Target, cytosine deaminase: MAPHDLPEPRMITTPDYQALLQTAIAEARQGLAEGGVPIGAALYHNDGRLLGCGHNRRVQEGDPSVHGETDAFRKAGRQRRYQDTIMVTTLAPCWYCSGLVRQFNIGTVVVGESRTFQGGIDWLRENGVNVIDLDSQECVDLLGGFIAQYPEIWNEDIGE
Starting binder, a 63-residue minibinder: DRKEEIYKESLKSVMKATFKAFGLLDEEEQERIIKEVFEEYPYSEGRSEALVYAQQLIYEAAQ

Cytosine deaminase converts cytosine to uracil. The surface of interest combines a helical stretch, running from about Ala19 to Glu34, with a loop at Asp47 to Leu50 and the strand that follows it, Leu51 to Gly54. It offers small residues such as Ala26 and Ala33, charged ones such as Glu27 and Arg29, and exposed backbone in the loop. The binder residues discussed below lie mostly on its first and third helices.

Structures and outcomes here are computed, not measured: each change in binding reflects how a structure prediction model scores that variant's interface. At the outset, the model cannot settle on a placement for the starting binder, so its residues have no dependable contacts to describe. Each mutant is compared with the parent sequence, meaning the best design so far.

## Mutant 1: Ala21Arg and Leu24Met

Two replacements arrive together. Ala21, near the end of the binder's helix 1, becomes a long, positively charged arginine, and Leu24, in the loop just after, becomes methionine. Neither old residue has a reliable contact with the target. The pair is predicted to be tolerated, ranking level with the parent sequence, which stays unchanged. The new side chains have no dependable placement either, so the contacts offer no explanation.

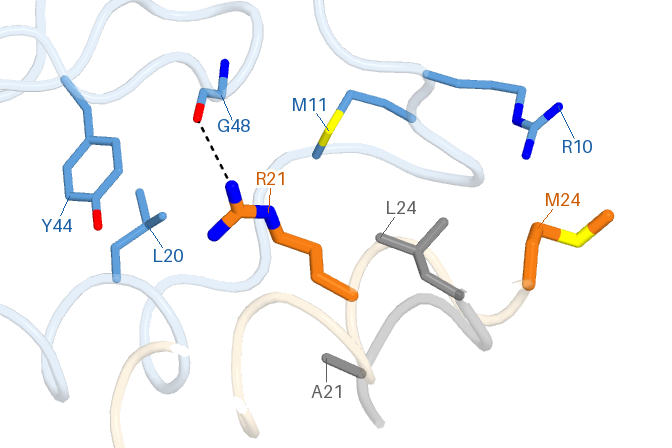
Binder replacements Ala21Arg and Leu24Met, old side chains gray and new ones orange, near target residues Arg10, Met11, Leu20, Tyr44 and Gly48 in blue, with the old binder laid onto the new pose. These views use one predicted model apiece and draw its polar contacts as dashes; a bond that most other predictions lack is treated as absent in the text.

## Mutant 2: Lys3Glu and Gln55Asn

Lys3, near the start of helix 1, becomes glutamate, reversing its charge. Gln55, on helix 3, becomes asparagine, which keeps the amide but shortens the side chain. Neither old residue has a trustworthy contact. This mutant ranks higher and becomes the parent sequence. Asn55 now hydrogen-bonds to the backbone of the target's Gly48 and Leu50 and packs against Arg49 and Leu50, while Glu3 finds no lasting contact. An amide suits exposed backbone, which may help, but the two replacements are not separated here.

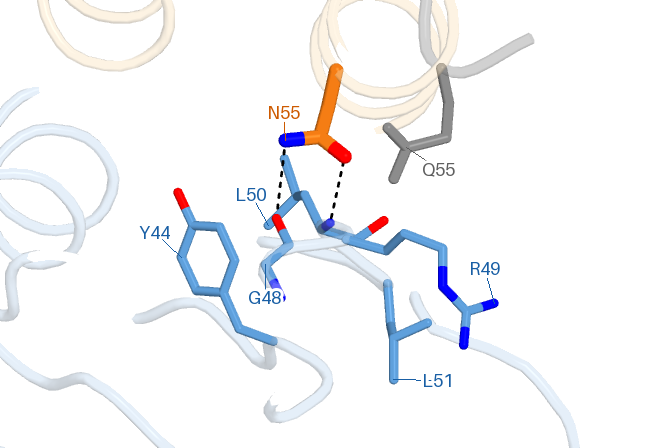
Binder replacement Gln55Asn beside target residues Tyr44, Gly48, Arg49, Leu50 and Leu51.

## Mutant 3: Asn55Val

Asn55 holds the target's loop through hydrogen bonds to the backbone of Gly48 and Leu50, with packing on Arg49 and Leu50. Valine is similar in size but has no polar group. The replacement is predicted to be severely damaging, and the parent sequence stays. The model no longer finds a dependable pose. Valine's side chain cannot form hydrogen bonds, which probably accounts for much of the loss.

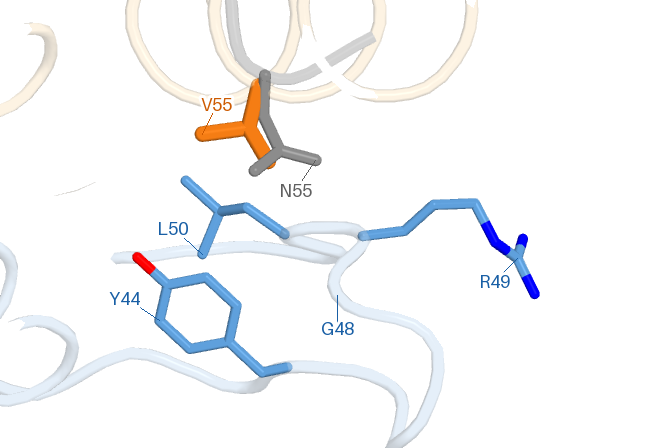
Binder replacement Asn55Val beside target residues Tyr44, Gly48, Arg49 and Leu50.

## Mutant 4: Phe22Trp

Phe22, near the end of helix 1, only grazes the target's Met11 and Ile12. Tryptophan is a larger aromatic. The mutant ranks about even with the parent sequence, which is kept. The binder moves in the predicted pose, and Trp22 has no lasting contact. Val52 gains packing on the target's Leu51, while Asn55 loses its hydrogen bond to the Gly48 backbone and Tyr59 its packing on Arg49. These gains and losses may roughly cancel.

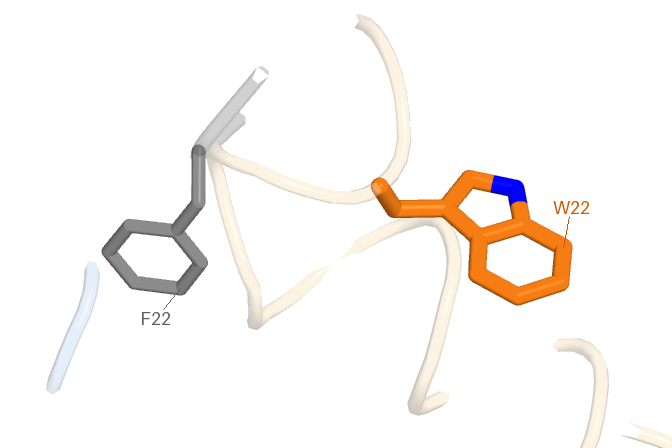
Binder replacement Phe22Trp, with the old binder laid onto the new pose and no target residue close enough to be drawn.

## Mutant 5: Asn55Ser and Tyr59Met

Both replacements are on helix 3. Asn55 makes the loop contacts already described, and Tyr59, one turn further along, packs against the target's Arg49. Serine is polar but shorter than asparagine; methionine is flexible and lacks the aromatic ring. Together they are computed to be unfavorable, and the parent sequence stays. Neither new residue has a dependable contact. Serine may be too short to replace the amide, though the share owed to Tyr59Met remains unknown.

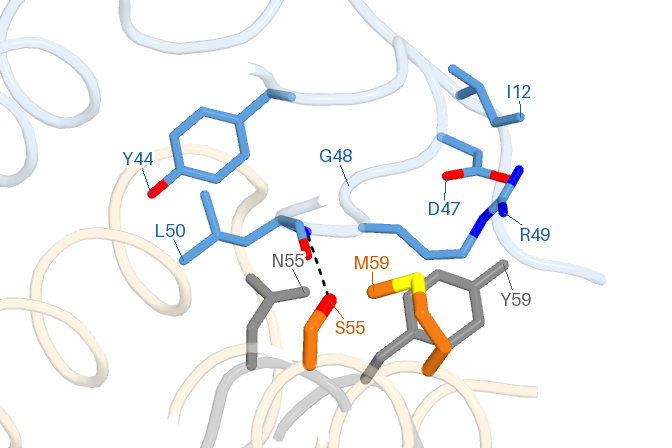
Binder replacements Asn55Ser and Tyr59Met beside target residues Ile12, Tyr44, Asp47, Gly48, Arg49 and Leu50.

## Mutant 6: Arg47Thr

Arg47, at the start of helix 3, hydrogen-bonds to the target's Gln30 and packs against it. Threonine is much smaller and uncharged. This mutant is predicted to bind far more tightly and becomes the parent sequence. Thr47 still packs on Gln30, though without the hydrogen bond, and on helix 1 Glu3 now reaches the target's Ala33 and Ile6 reaches Arg29. A smaller residue at 47 may let the two helices sit against the target together.

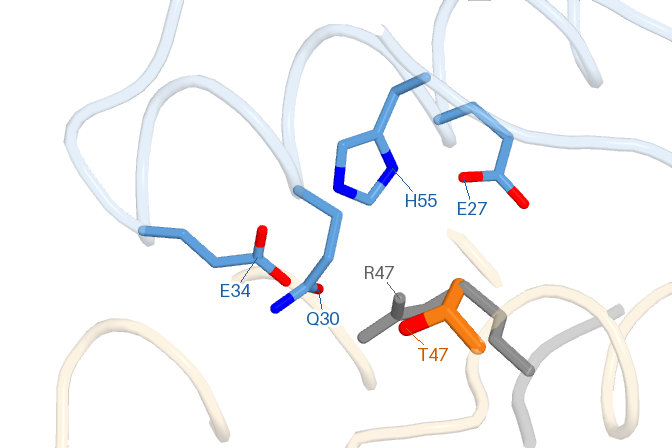
Binder replacement Arg47Thr beside target residues Glu27, Gln30, Glu34 and His55.

## Mutant 7: Val52Tyr

Val52, midway along helix 3, packs on the target's Leu50. Tyrosine brings a large aromatic ring. The mutant ranks far lower, leaving the parent sequence in place. Tyr52 touches both Leu50 and Leu51, yet Ser48 loses its packing on the target's Cys53. The bulkier ring may gain its own contact at the expense of its neighbor's fit.

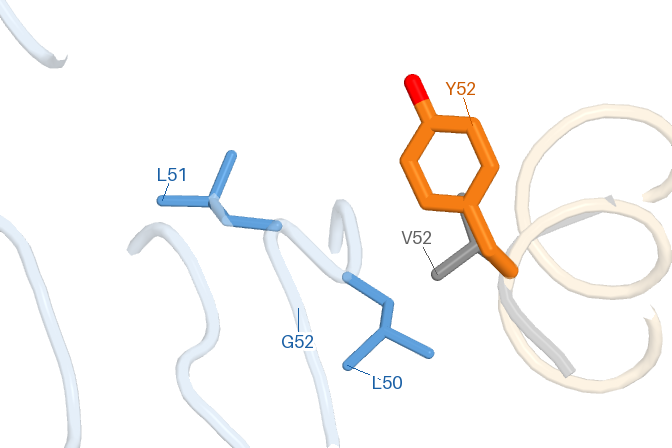
Binder replacement Val52Tyr beside target residues Leu50, Leu51 and Gly52.

## Mutant 8: Ala21Lys and Thr47Arg

Ala21 lightly touches the target's Asp16 and Ala19, while Thr47 packs on Gln30. Lysine and arginine are both long and positively charged, and the second replacement restores the starting residue at 47. The pair is predicted to be strongly damaging, so the parent sequence stays. The binder relocates: Lys21 packs on the target's Trp95, Phe117 and Ile158 and hydrogen-bonds to the Ile158 backbone, while Arg47 packs on Ala148. Contacts from Glu3, Ile6 and Ser10 disappear. Arginine at 47 already ranked well below threonine, so it probably contributes; the effect of Lys21 is not isolated.

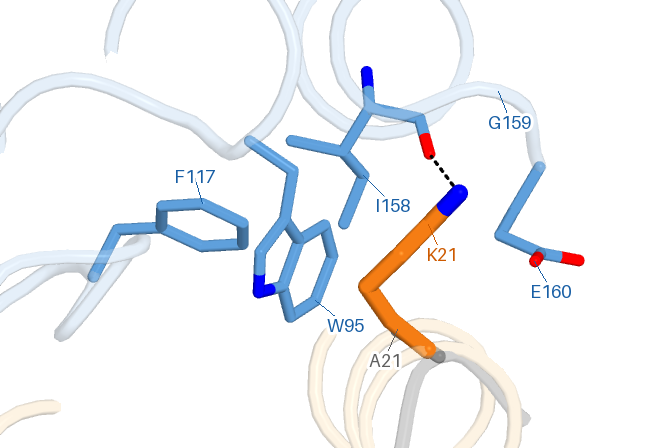
Binder replacement Ala21Lys beside target residues Trp95, Phe117, Ile158, Gly159 and Glu160, with the old binder laid onto the new pose.

## Mutant 9: Phe22Ile

In the current parent sequence, Phe22 makes only a faint contact with the target's Gly48. Isoleucine is nonpolar but not aromatic. The change is predicted to be neutral, and the parent sequence is retained. Ile22 has no lasting contact. Tyr59 shifts its packing from the target's Asp47 and Arg49 to Gly48, and Leu51 loses Glu27. With so little contact at 22 to begin with, there may be little to lose.

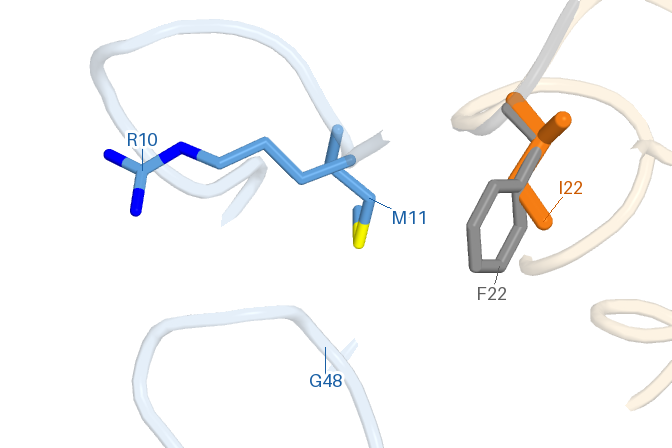
Binder replacement Phe22Ile beside target residues Arg10, Met11 and Gly48.

## Mutant 10: Asn55Val

This replacement returns, now in the parent sequence that carries Thr47. Asn55 still hydrogen-bonds to the backbone of the target's Gly48 and Leu50 and packs on Arg49 and Leu50. Again the mutant ranks far lower, and the parent sequence stays. Val55 has no dependable contact. The same loss in two backgrounds strengthens the inference that a polar side chain matters here.

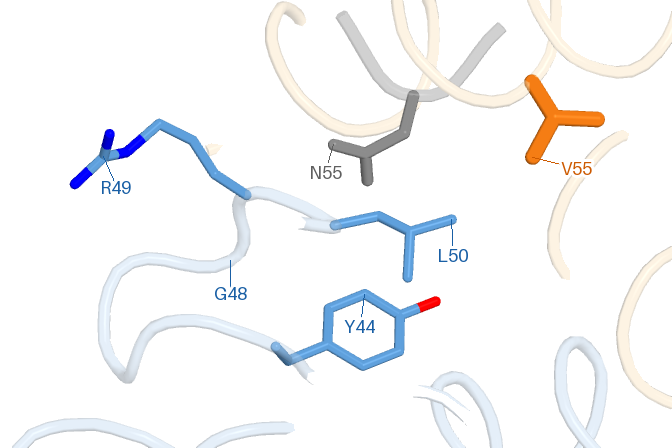
Binder replacement Asn55Val beside target residues Tyr44, Gly48, Arg49 and Leu50, with the variant laid onto the earlier design's pose.

## Mutant 11: Glu3Leu

Glu3 packs on the target's Ala33 and Glu34. Leucine removes the negative charge and leaves a nonpolar side chain. The replacement is predicted to be tolerated, with no real change in rank, and is not carried forward. Leu3 keeps Ala33 but not Glu34; elsewhere Phe22 gains Gly48 and Leu51 loses Glu27. Either side chain can pack on a small alanine, which may explain the indifference.

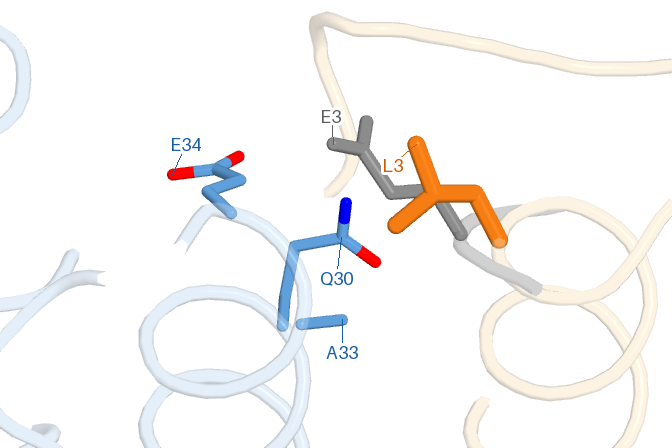
Binder replacement Glu3Leu beside target residues Gln30, Ala33 and Glu34.

## Mutant 12: Ser10Thr

Ser10, on helix 1, packs on the target's Ala26. Threonine keeps the hydroxyl and adds a methyl group. The mutant is predicted to bind more weakly, and the parent sequence remains. Thr10 still packs on Ala26, but Glu3 loses Ala33, Ile6 loses Arg29 and Leu51 loses Glu27. The added bulk may disturb a close fit between the helices and the target.

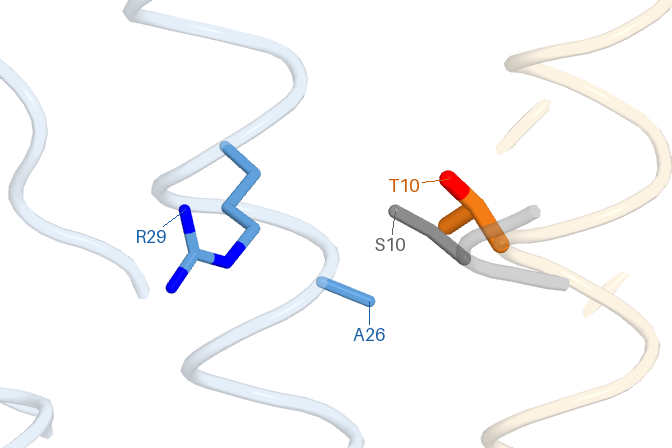
Binder replacement Ser10Thr beside target residues Ala26 and Arg29.

## Mutant 13: Val14Ala and Asn55Gln

Val14, on helix 1, packs on the target's Gln22 and Thr23, and Asn55 makes its usual loop contacts. Alanine trims the first side chain; glutamine lengthens the second while keeping its amide. Together they are computed to be highly unfavorable, and the parent sequence holds. Ala14 keeps only Gln22. Gln55 retains the bond to the Gly48 backbone but loses the one to Leu50, and Tyr59 loses Asp47 and Arg49. The longer amide may fit the loop less well, but the two effects cannot be separated.

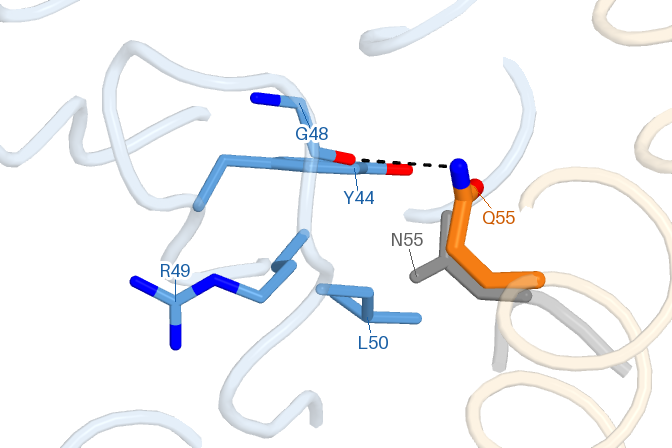
Binder replacement Asn55Gln beside target residues Tyr44, Gly48, Arg49 and Leu50.

## Mutant 14: Ser48Leu

Ser48, on helix 3, packs on the target's Cys53. Leucine is larger and nonpolar. The replacement is predicted to be severely damaging, so the parent sequence stays. No dependable pose remains. Leucine's extra bulk, its lack of a hydroxyl, or both could be responsible.

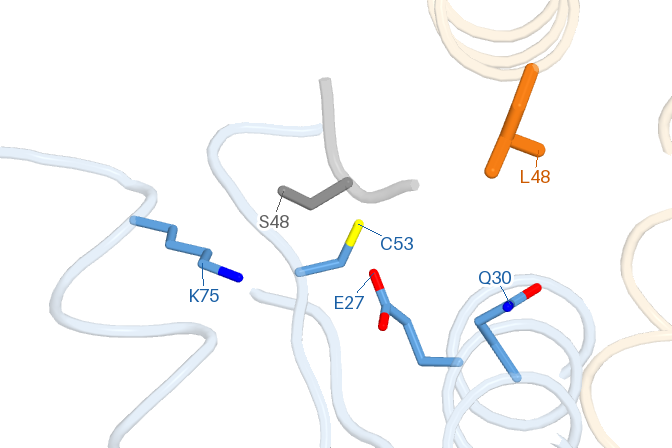
Binder replacement Ser48Leu beside target residues Glu27, Gln30, Cys53 and Lys75, with the variant laid onto the earlier design's pose.

## Mutant 15: Ala17Val

Ala17, on helix 1, packs on the target's Ala19 and Gln22. Valine is modestly larger and still nonpolar. The mutant ranks alongside the parent sequence, which is kept. Val17 touches the same two residues, so the interface apparently has room for the small increase in size.

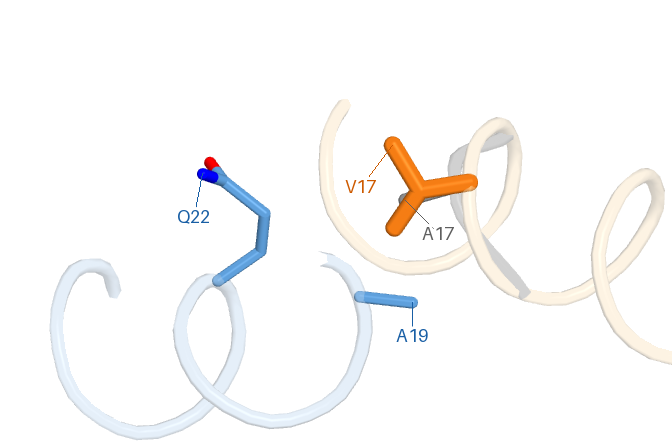
Binder replacement Ala17Val beside target residues Ala19 and Gln22.

## Mutant 16: Ile6Asn

Ile6, on helix 1, packs on the target's Arg29 and Ala33. Asparagine is polar. The replacement is predicted to make little difference, and the parent sequence is unchanged. Asn6 has no lasting contact, while Phe22 gains packing on Met11. The contact made by Ile6 may simply contribute little.

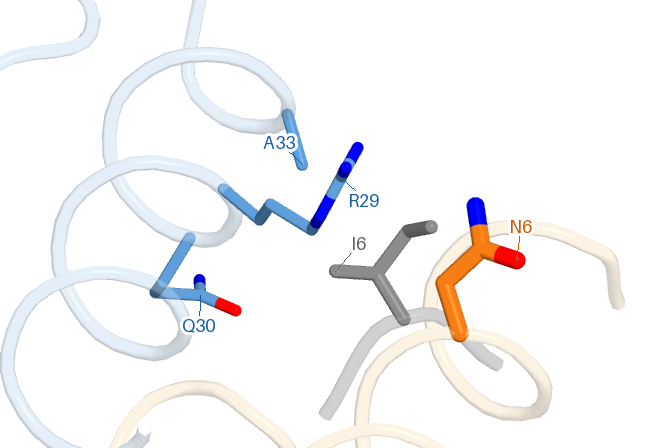
Binder replacement Ile6Asn beside target residues Arg29, Gln30 and Ala33.

## Mutant 17: Val52Ala and Gln63Leu

Val52 packs on the target's Leu50, and Gln63, at the binder's very end, barely meets Arg10. Alanine is smaller than valine; leucine exchanges a polar side chain for a nonpolar one. The pair ranks far lower, and the parent sequence stays. Neither new residue has a dependable contact. Alanine may be too small to pack on Leu50, but Gln63Leu could also contribute.

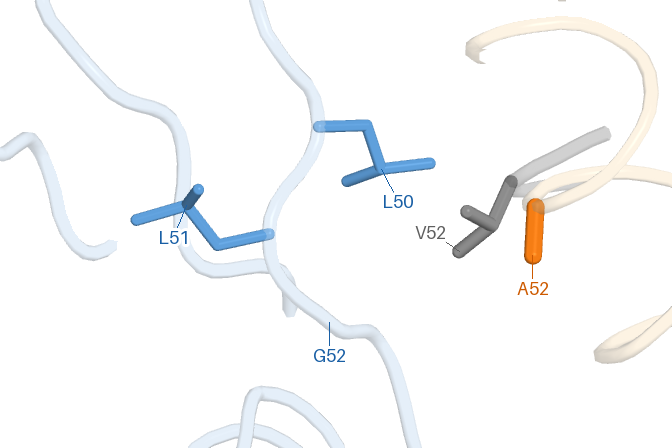
Binder replacement Val52Ala beside target residues Leu50, Leu51 and Gly52.

## Mutant 18: Glu4Gln

Glu4, near the start of helix 1, has no lasting contact with the target. Glutamine is similar in size but uncharged. The replacement is predicted to be advantageous and enters the parent sequence. Gln4 also lacks a lasting contact; the one noted gain is Phe22 packing on the target's Gly48. That does not clearly explain the improvement.

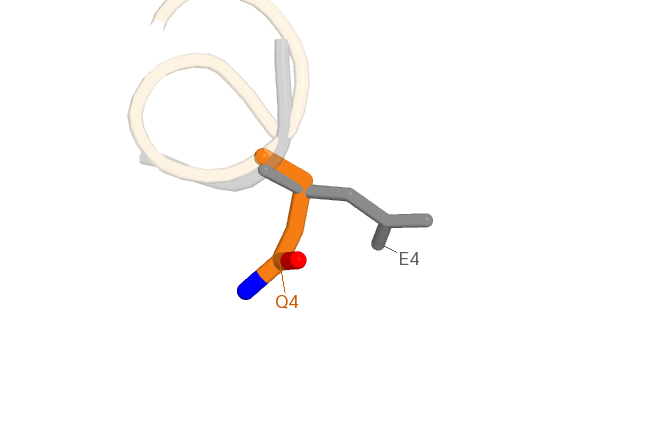
Binder replacement Glu4Gln, with no target residue close enough to be drawn.

## The final design

The best design overall is the last parent sequence, carrying Lys3Glu, Glu4Gln, Arg47Thr and Gln55Asn. It ranks far above the starting binder, and its modelled pose is confident.

Final binder: DREQEIYKESLKSVMKATFKAFGLLDEEEQERIIKEVFEEYPYSEGTSEALVYANQLIYEAAQ

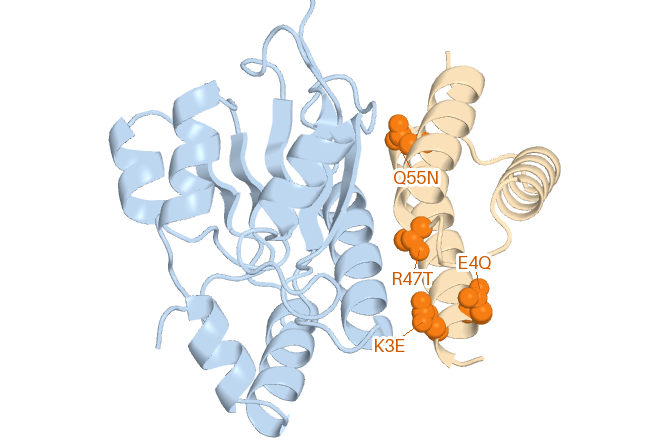
The whole final complex, with the target pale blue, the binder pale orange, and the side chains that differ from the start shown as orange spheres.

## What this target wants from a binder

The predictions favor a binder whose helix 3 grips the loop and strand while helix 1 lies along the target's helical stretch. Position 55 gives the most consistent lesson: asparagine reaches the backbone of Gly48 and Leu50. Valine fails twice on its own; serine and glutamine also fall short, though each was tested with a second replacement.

Position 48 favors a small, polar serine, which in the final model hydrogen-bonds to Glu27, Lys75 and the Cys53 backbone. Position 52 favors valine's medium, nonpolar side chain against Leu50. Tyrosine ranks far lower, and alanine does too, though only alongside Gln63Leu. At 47, compact threonine beats arginine, and at 10, serine beats threonine.

Some positions are more forgiving. Residues 3, 6, 17 and 22 accept the single replacements tried without a clear change. Tyr59, Val14 and Leu51 make contacts in the final model, but their individual importance remains untested. The benefit of Gln4 is predicted but unexplained.

The predictions therefore advise against removing the amide at 55 or adding bulk at 48 or 52. They also caution that a new contact, like those of Tyr52 or Lys21, need not improve the interface as a whole.